Scientist: A tryptophan sits on a strand in the binding site of our target, a cyclophilin-like domain-containing protein. The binder is a nanobody, numbered sequentially rather than by an antibody scheme.

The target: MKQIMGATFLAAVLTLNLGGSALAQDRIVISSDWGKVTAELADNAAARALSAMLPLTIEMDDHLRQEKTGDLPAALPAAPRQRDFSAGTLGLWSAGDFVIYYREGRVPQPGIVILGQIQGDVSIFDRPGKLTIKVEKTR

The starting nanobody: QLQLVESGGGLVQAGGSLRLSCTASGSVSSWGWFRQGPGKEREFVASIINDSGTTYYVDSVKGRFTISRDNAKNTLYLQMNSLKSEDTAVYYCAAKTVVGLKSVLHWGKGTRVTVSS

Predicted structure:
């Protein structure tokens, strides 16, 4: 399946097509004392395993005013990694090293697994300090 | 075991300049500077994503401080201009690395900057 590379990919969306993509089946809510956002989970084995363990409560630390990071209670299975990420990316470094990026960037090899993408205002995370989040499914 | 060694702190008059350096013993994904003034909590100053070069600054230093890095020397810099007494603090280098696919945050021991009136 041809990915969107230039400017577009149609039909895409209609979905992204059955394929990849798009059929990330689960949406989640991430809530905390600082606010609430929704996210769409990616279509990969790690994201499906994350979905299967919800709801979760995770304590997050801030790293470098770029990201919140915290530990999952169990490892997730392997999935493909990539180096580029955007503001709102939900990422995984090690099998349980969960990250919410609130800025965009590029990481060194071997990259991160993409678990999902926040839909909404990521700036609620752009503050120093620890934050406890609750992650749960929505429909 | 990433080691971060800061240097360049010292005593300087208000309006003056200093350049801080931080040399890392290994590869970093992003890094930056924090500071802790007397009686205050440690606060973010600036950071840079090593590969992209994207920078972020706290508002109080924008236009006065510039973060940069020299990848060949594995060194992070903070050029501090137009220093004010409010900039007096211990400045800490902080860096993120990847160790066994885990993202780890490391801290230096800090370098003191004192801005006199």

Colleague: That is the target's Trp93, which shares the site with Leu64, Gln66 and Glu67. The structures are modelled, so every effect on binding is a prediction, not a measurement. Each step is compared with the parent, the best design so far.

Scientist: What does serine in place of Leu101, in the binder's CDR3 loop, do?

Colleague: The modelled interaction gets weaker. Leucine rests against the target's Arg81, Ser94 and Pro110, with a backbone hydrogen bond to Ser94. The serine variant cannot be placed reliably, so the cause is uncertain.

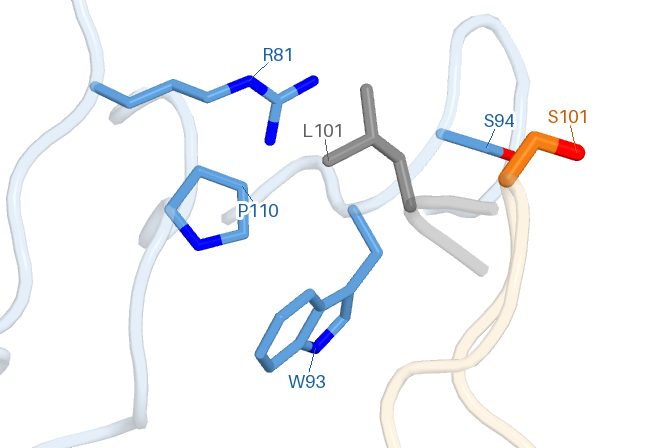
Serine (orange) in place of Leu101 (gray), overlaid on the parent's pose, with target Arg81, Ser94 and Pro110 in blue. Throughout, dashed lines are the polar contacts of just the one model drawn; the text counts only contacts that most of the models share.

Scientist: And threonine in place of Ser47, at the base of CDR2, with alanine in place of Ser103 in CDR3?

Colleague: They are about level by the score, so the parent stays. Threonine loses serine's hydrogen bond to the backbone of target Leu64. Alanine still touches target Trp93 and bonds to Asp97 through its backbone, which needs no hydroxyl.

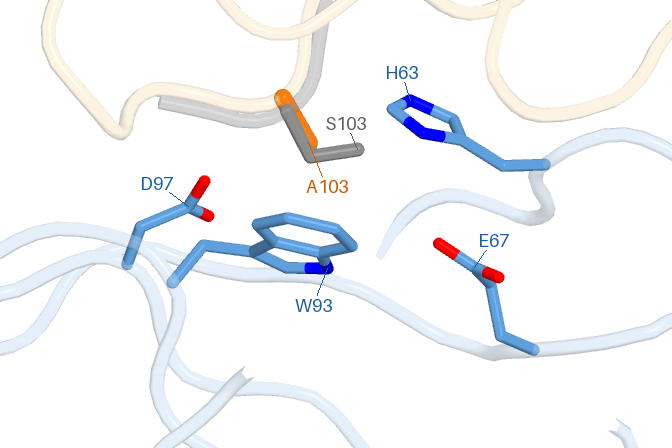
Alanine in place of Ser103, with target Trp93 and Asp97.

Scientist: What about glycine in place of Leu101?

Colleague: It is inferior by the score. The side chain that met the target's Arg81, Ser94 and Pro110 is gone, but there is no dependable pose to show what follows.

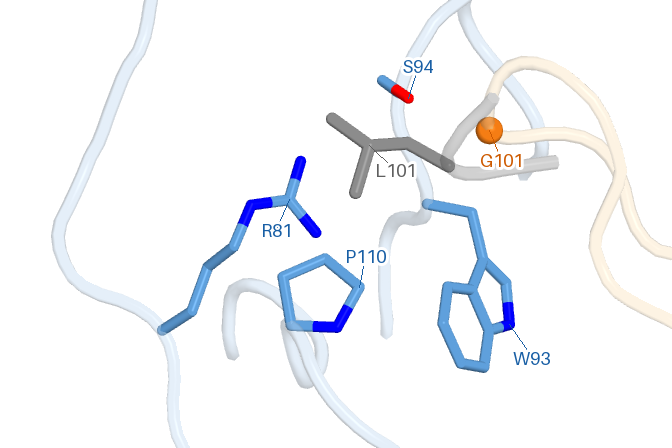
Glycine in place of Leu101, with target Arg81, Ser94 and Pro110.

Scientist: How does tyrosine in place of Ser29, in CDR1, fare?

Colleague: The modelled interaction gets much stronger, and this becomes the parent. Serine touched only the target's Pro108, while tyrosine also reaches Trp93. Its broad ring probably covers nonpolar surface that serine is too small to span.

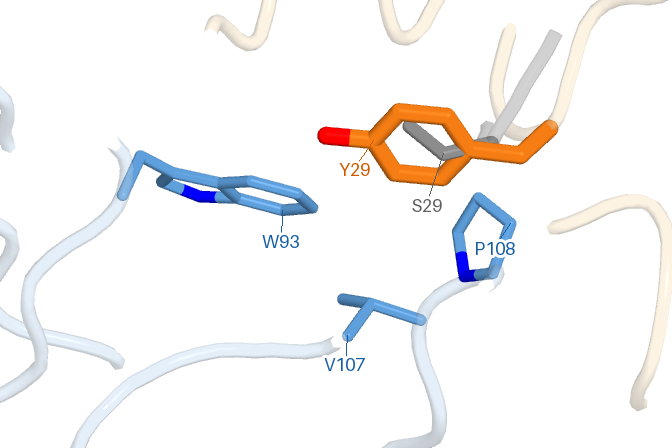
Tyrosine in place of Ser29, with target Trp93, Val107 and Pro108.

Scientist: Suppose CDR3 has isoleucine in place of Leu101 and valine in place of Leu105.

Colleague: That pair is inferior by the score. Isoleucine keeps leucine's contacts, but the shorter valine holds target His63 without reaching Leu64, and binder Lys96 no longer lies against His63. Thinner packing may be the cost, though neither edit is tested alone.

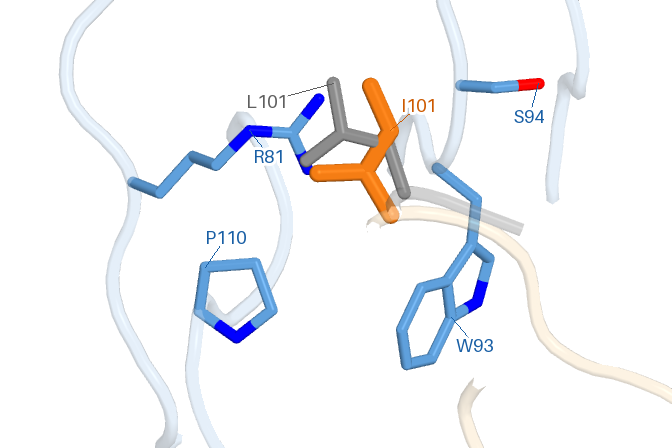
Isoleucine in place of Leu101, with target Arg81, Ser94 and Pro110.

Scientist: And arginine in place of Tyr29?

Colleague: The modelled interaction gets much weaker. No trustworthy pose emerges, so I can only infer that a flexible, charged chain substitutes poorly for a ring against the target's Trp93 and Pro108.

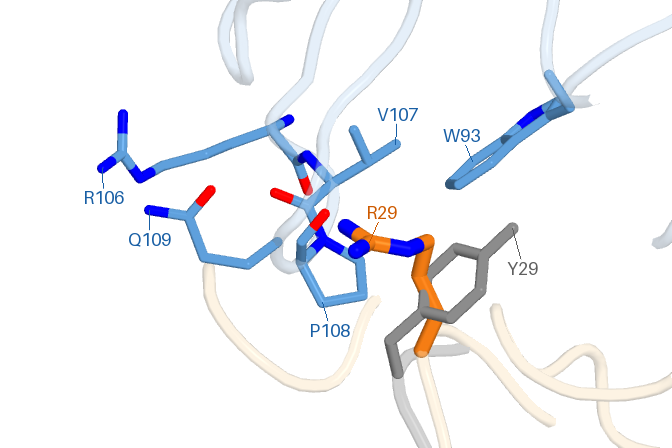
Arginine in place of Tyr29, overlaid on the parent's pose, with target Trp93 and Pro108.

Scientist: What of alanine in place of Gly32 and valine in place of Ala94, on the binder's strands flanking CDR1 and CDR3?

Colleague: By the score, the variant is inferior. Both positions go from grazing target Leu64 to pressing against it, while binder Ile49 loses target Gln66. The added bulk may nudge neighbouring parts of the interface apart.

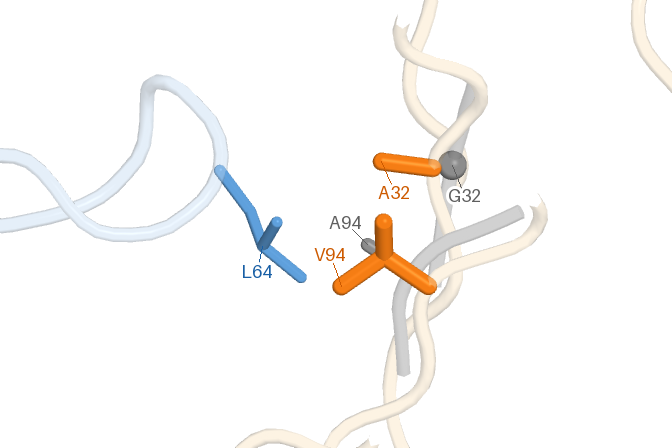
Alanine in place of Gly32 and valine in place of Ala94, with target Leu64.

Scientist: Next, isoleucine in place of Val98 with glycine in place of Leu101, both in CDR3?

Colleague: This pair is superior by the score and is carried forward. Ile98 keeps valine's contact with target Trp93 but not Pro108. Gly101 gives up leucine's packing and bonds backbone to backbone with target Ala95 as well as Ser94. Elsewhere, binder Tyr29 gains a hydrogen bond to target Glu67, and binder Ser47 one to Gln66. Glycine alone was inferior in an earlier parent, so its effect seems to depend on its surroundings.

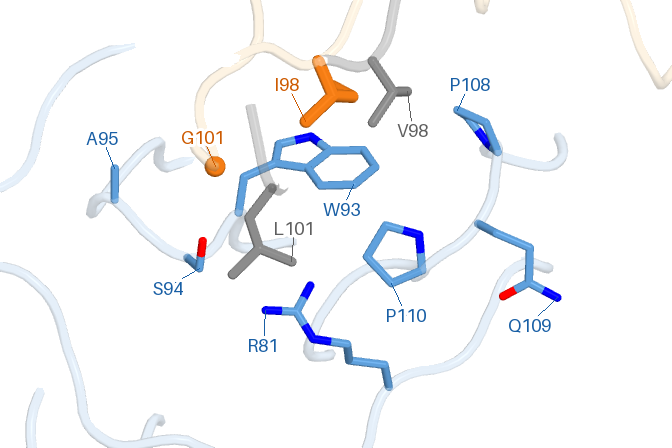
Isoleucine in place of Val98 and glycine in place of Leu101, with target Trp93, Ser94, Ala95 and Pro108.

Scientist: What happens with tyrosine in place of Ser47?

Colleague: The modelled interaction weakens. Serine's hydrogen bonds to the target's Leu64 backbone and Gln66 give way to packing against those residues and Arg103. Binder Tyr29 also loses its bond to target Glu67. A small polar group seems to fit better here.

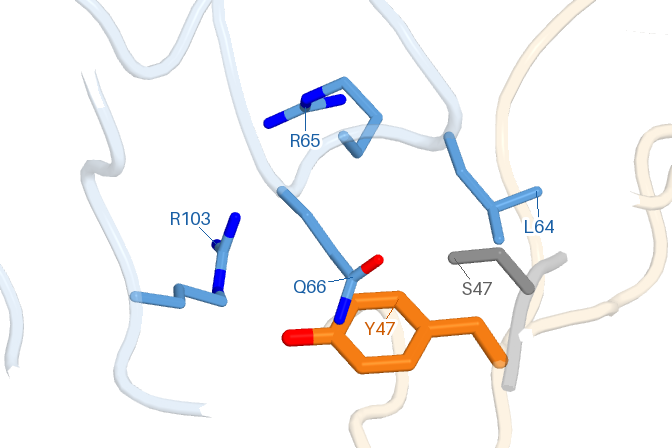
Tyrosine in place of Ser47, with target Leu64, Gln66 and Arg103.

Scientist: And methionine in place of Lys96 with tryptophan in place of Gly100, in CDR3?

Colleague: The modelled interaction gets stronger, giving a new parent. Lysine's salt bridge to target Glu67 and hydrogen bond to His63 go, and methionine's uncharged chain nestles among His63, Leu64, Gln66 and Glu67. Binder Tyr29 gains a bond to target Gln66 and contact with Phe85. Trp100, like glycine, only brushes target Ala95, but this step cannot divide the credit between the edits.

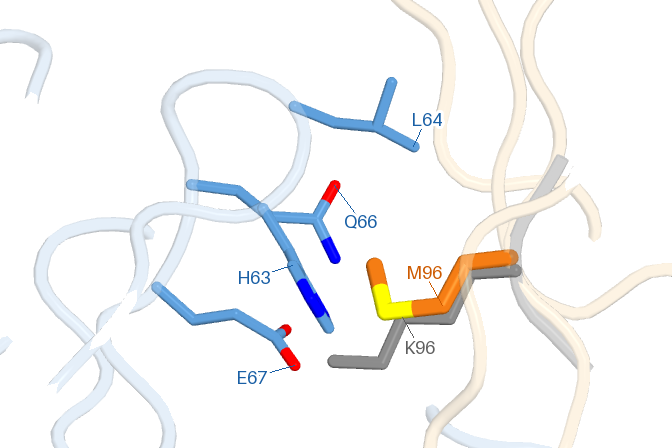
Methionine in place of Lys96, with target His63, Leu64, Gln66 and Glu67.

Scientist: How about phenylalanine in place of Tyr29?

Colleague: It is far inferior by the score. Tyrosine hydrogen-bonds to the target's Gln66 and Glu67 while lying against Phe85, Val107 and Pro108. Phenylalanine lacks only the hydroxyl, which suggests those bonds matter, although its own pose is too uncertain to read.

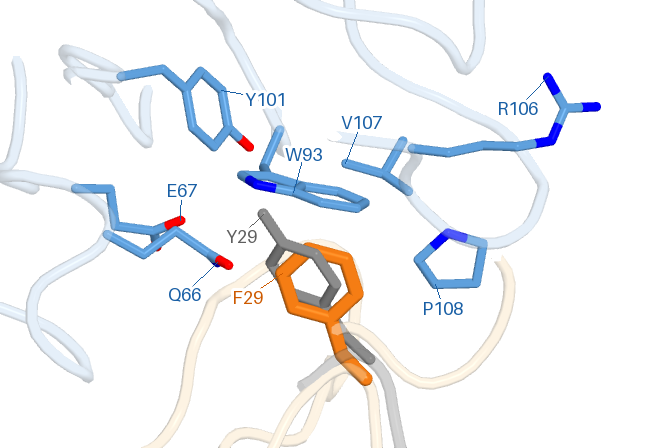
Phenylalanine in place of Tyr29, with target Gln66, Glu67, Val107 and Pro108.

Scientist: And leucine in place of Ser47?

Colleague: The modelled interaction becomes much weaker. The nanobody adopts a different pose, with leucine against the target's Pro73 and Ala74. Leucine's side chain cannot make serine's bond to the backbone of target Leu64, and it may be too bulky for the original arrangement.

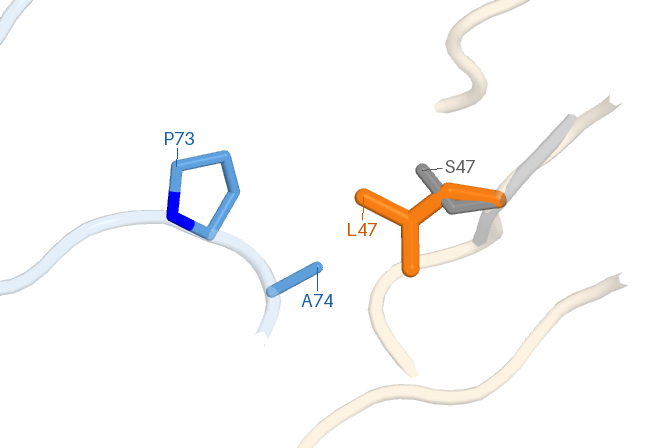
Leucine in place of Ser47, with the parent overlaid on the new pose beside target Pro73 and Ala74.

Scientist: What about phenylalanine in place of Ser30, in CDR1, with asparagine in place of Ser47?

Colleague: Together they are far inferior by the score. Asparagine preserves the bond to target Leu64, but phenylalanine trades serine's hydrogen bond to target Gln66 for contact with Leu64 and Gln66. Binder Tyr29 loses both hydrogen bonds and its contact with target Phe85, perhaps displaced by the adjacent ring.

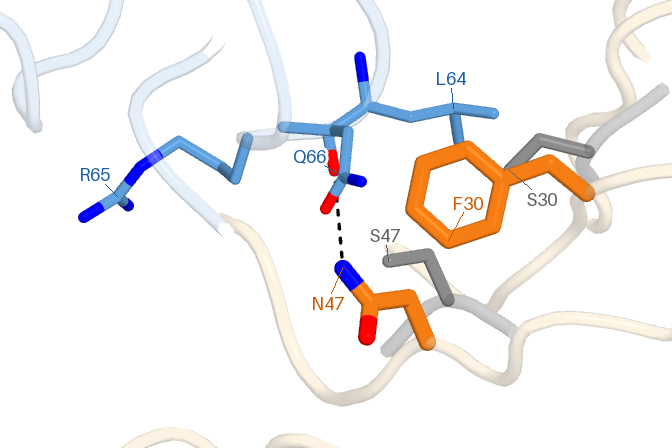
Phenylalanine in place of Ser30 and asparagine in place of Ser47, with target Leu64, Arg65 and Gln66.

Scientist: In CDR2, what does tyrosine in place of Asp51 do?

Colleague: It makes the modelled interaction much weaker. Tyrosine still touches target Arg106 and adds Pro108, but a neutral ring cannot replace the salt bridge to Arg83. Binder Tyr29 also loses its bond to target Gln66 and contact with Phe85, so the cost probably goes beyond charge.

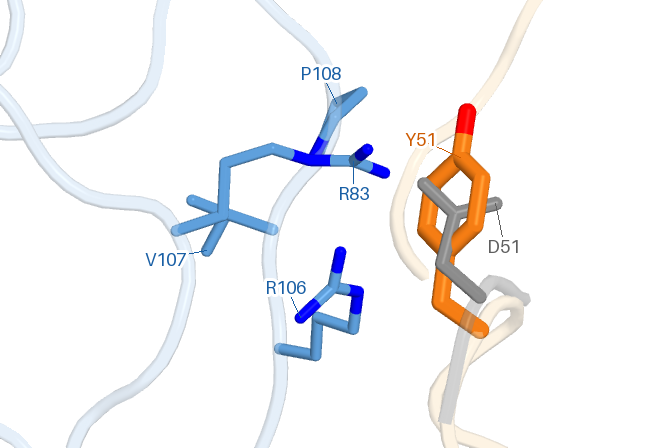
Tyrosine in place of Asp51, with target Arg83, Arg106 and Pro108.

Scientist: And tyrosine in place of Ser30 with threonine in place of Ser103?

Colleague: By the score, that is far inferior. Threonine keeps the bonds to target Asp97, adds one to Thr69 and touches Trp93. Tyr30, however, leans on target Gln66 without serine's hydrogen bond, and binder Tyr29 again loses both of its bonds. Both variants with a ring at position 30 show this pattern, which suggests crowding, though neither isolates it.

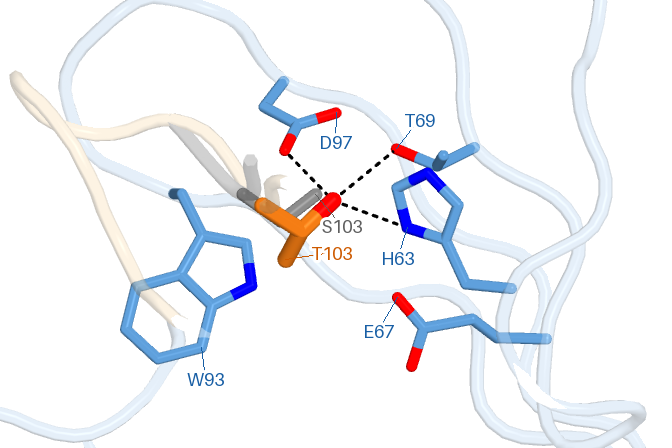
Threonine in place of Ser103, with target Thr69, Trp93 and Asp97.

Scientist: What of valine in place of Ile49, in CDR2, with methionine in place of Ile98?

Colleague: The modelled interaction gets far weaker. Methionine keeps the contact with target Trp93, but valine meets target Arg106 instead of Gln66 and Phe85. Binder Ser47 loses its bond to target Leu64, and binder Tyr29 exchanges Phe85 for Trp93. Either edit could be behind the rearrangement.

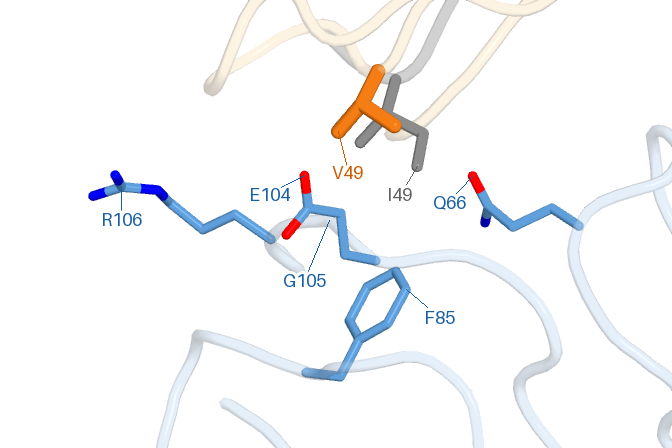
Valine in place of Ile49, with target Gln66, Phe85 and Arg106.

Scientist: Which design is best overall?

Colleague: The one carrying Tyr29, Met96, Ile98, Trp100 and Gly101. It is far superior to the start by the score, and its interface is predicted with confidence.

Its sequence: QLQLVESGGGLVQAGGSLRLSCTASGSVYSWGWFRQGPGKEREFVASIINDSGTTYYVDSVKGRFTISRDNAKNTLYLQMNSLKSEDTAVYYCAAMTIVWGKSVLHWGKGTRVTVSS

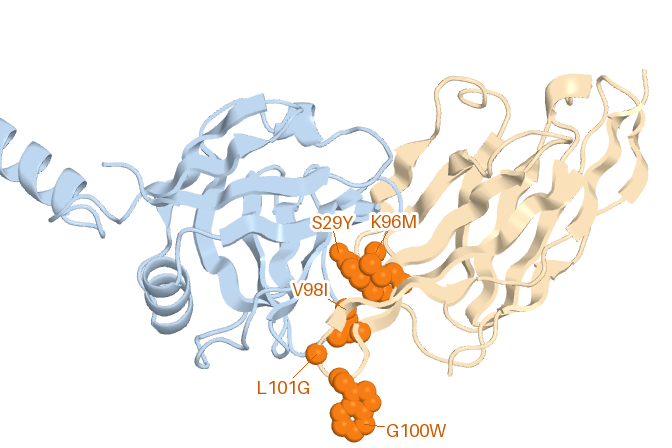
The final complex, with the target pale blue, the binder pale orange and side chains that differ from the start as orange spheres.

Scientist: So what does this target want from a binder?

Colleague: The predictions chiefly favor tyrosine at binder position 29, with its ring against the target's Phe85, Val107 and Pro108 and hydrogen bonds to Gln66 and Glu67. They also favor small hydrogen-bonding side chains at binder positions 30 and 47, and an acidic one at 51 facing target Arg83.

Hydrophobic side chains support these in the best model. The binder's Phe34, Phe44, Met96 and Leu105 surround target Leu64, its Ile49 meets target Phe85, and its Ile98 covers target Trp93. In CDR3, Gly101, Lys102 and Ser103 add polar links to the target's Ala95, Asp71 and Asp97.

The predictions argue against replacing the binder's Tyr29, putting bulky side chains at 47, or shrinking Leu101 on its own. Less certainly, since those edits come in pairs, they disfavor rings at 30, extra bulk at 32 and 94, and shorter side chains at 49 and 105.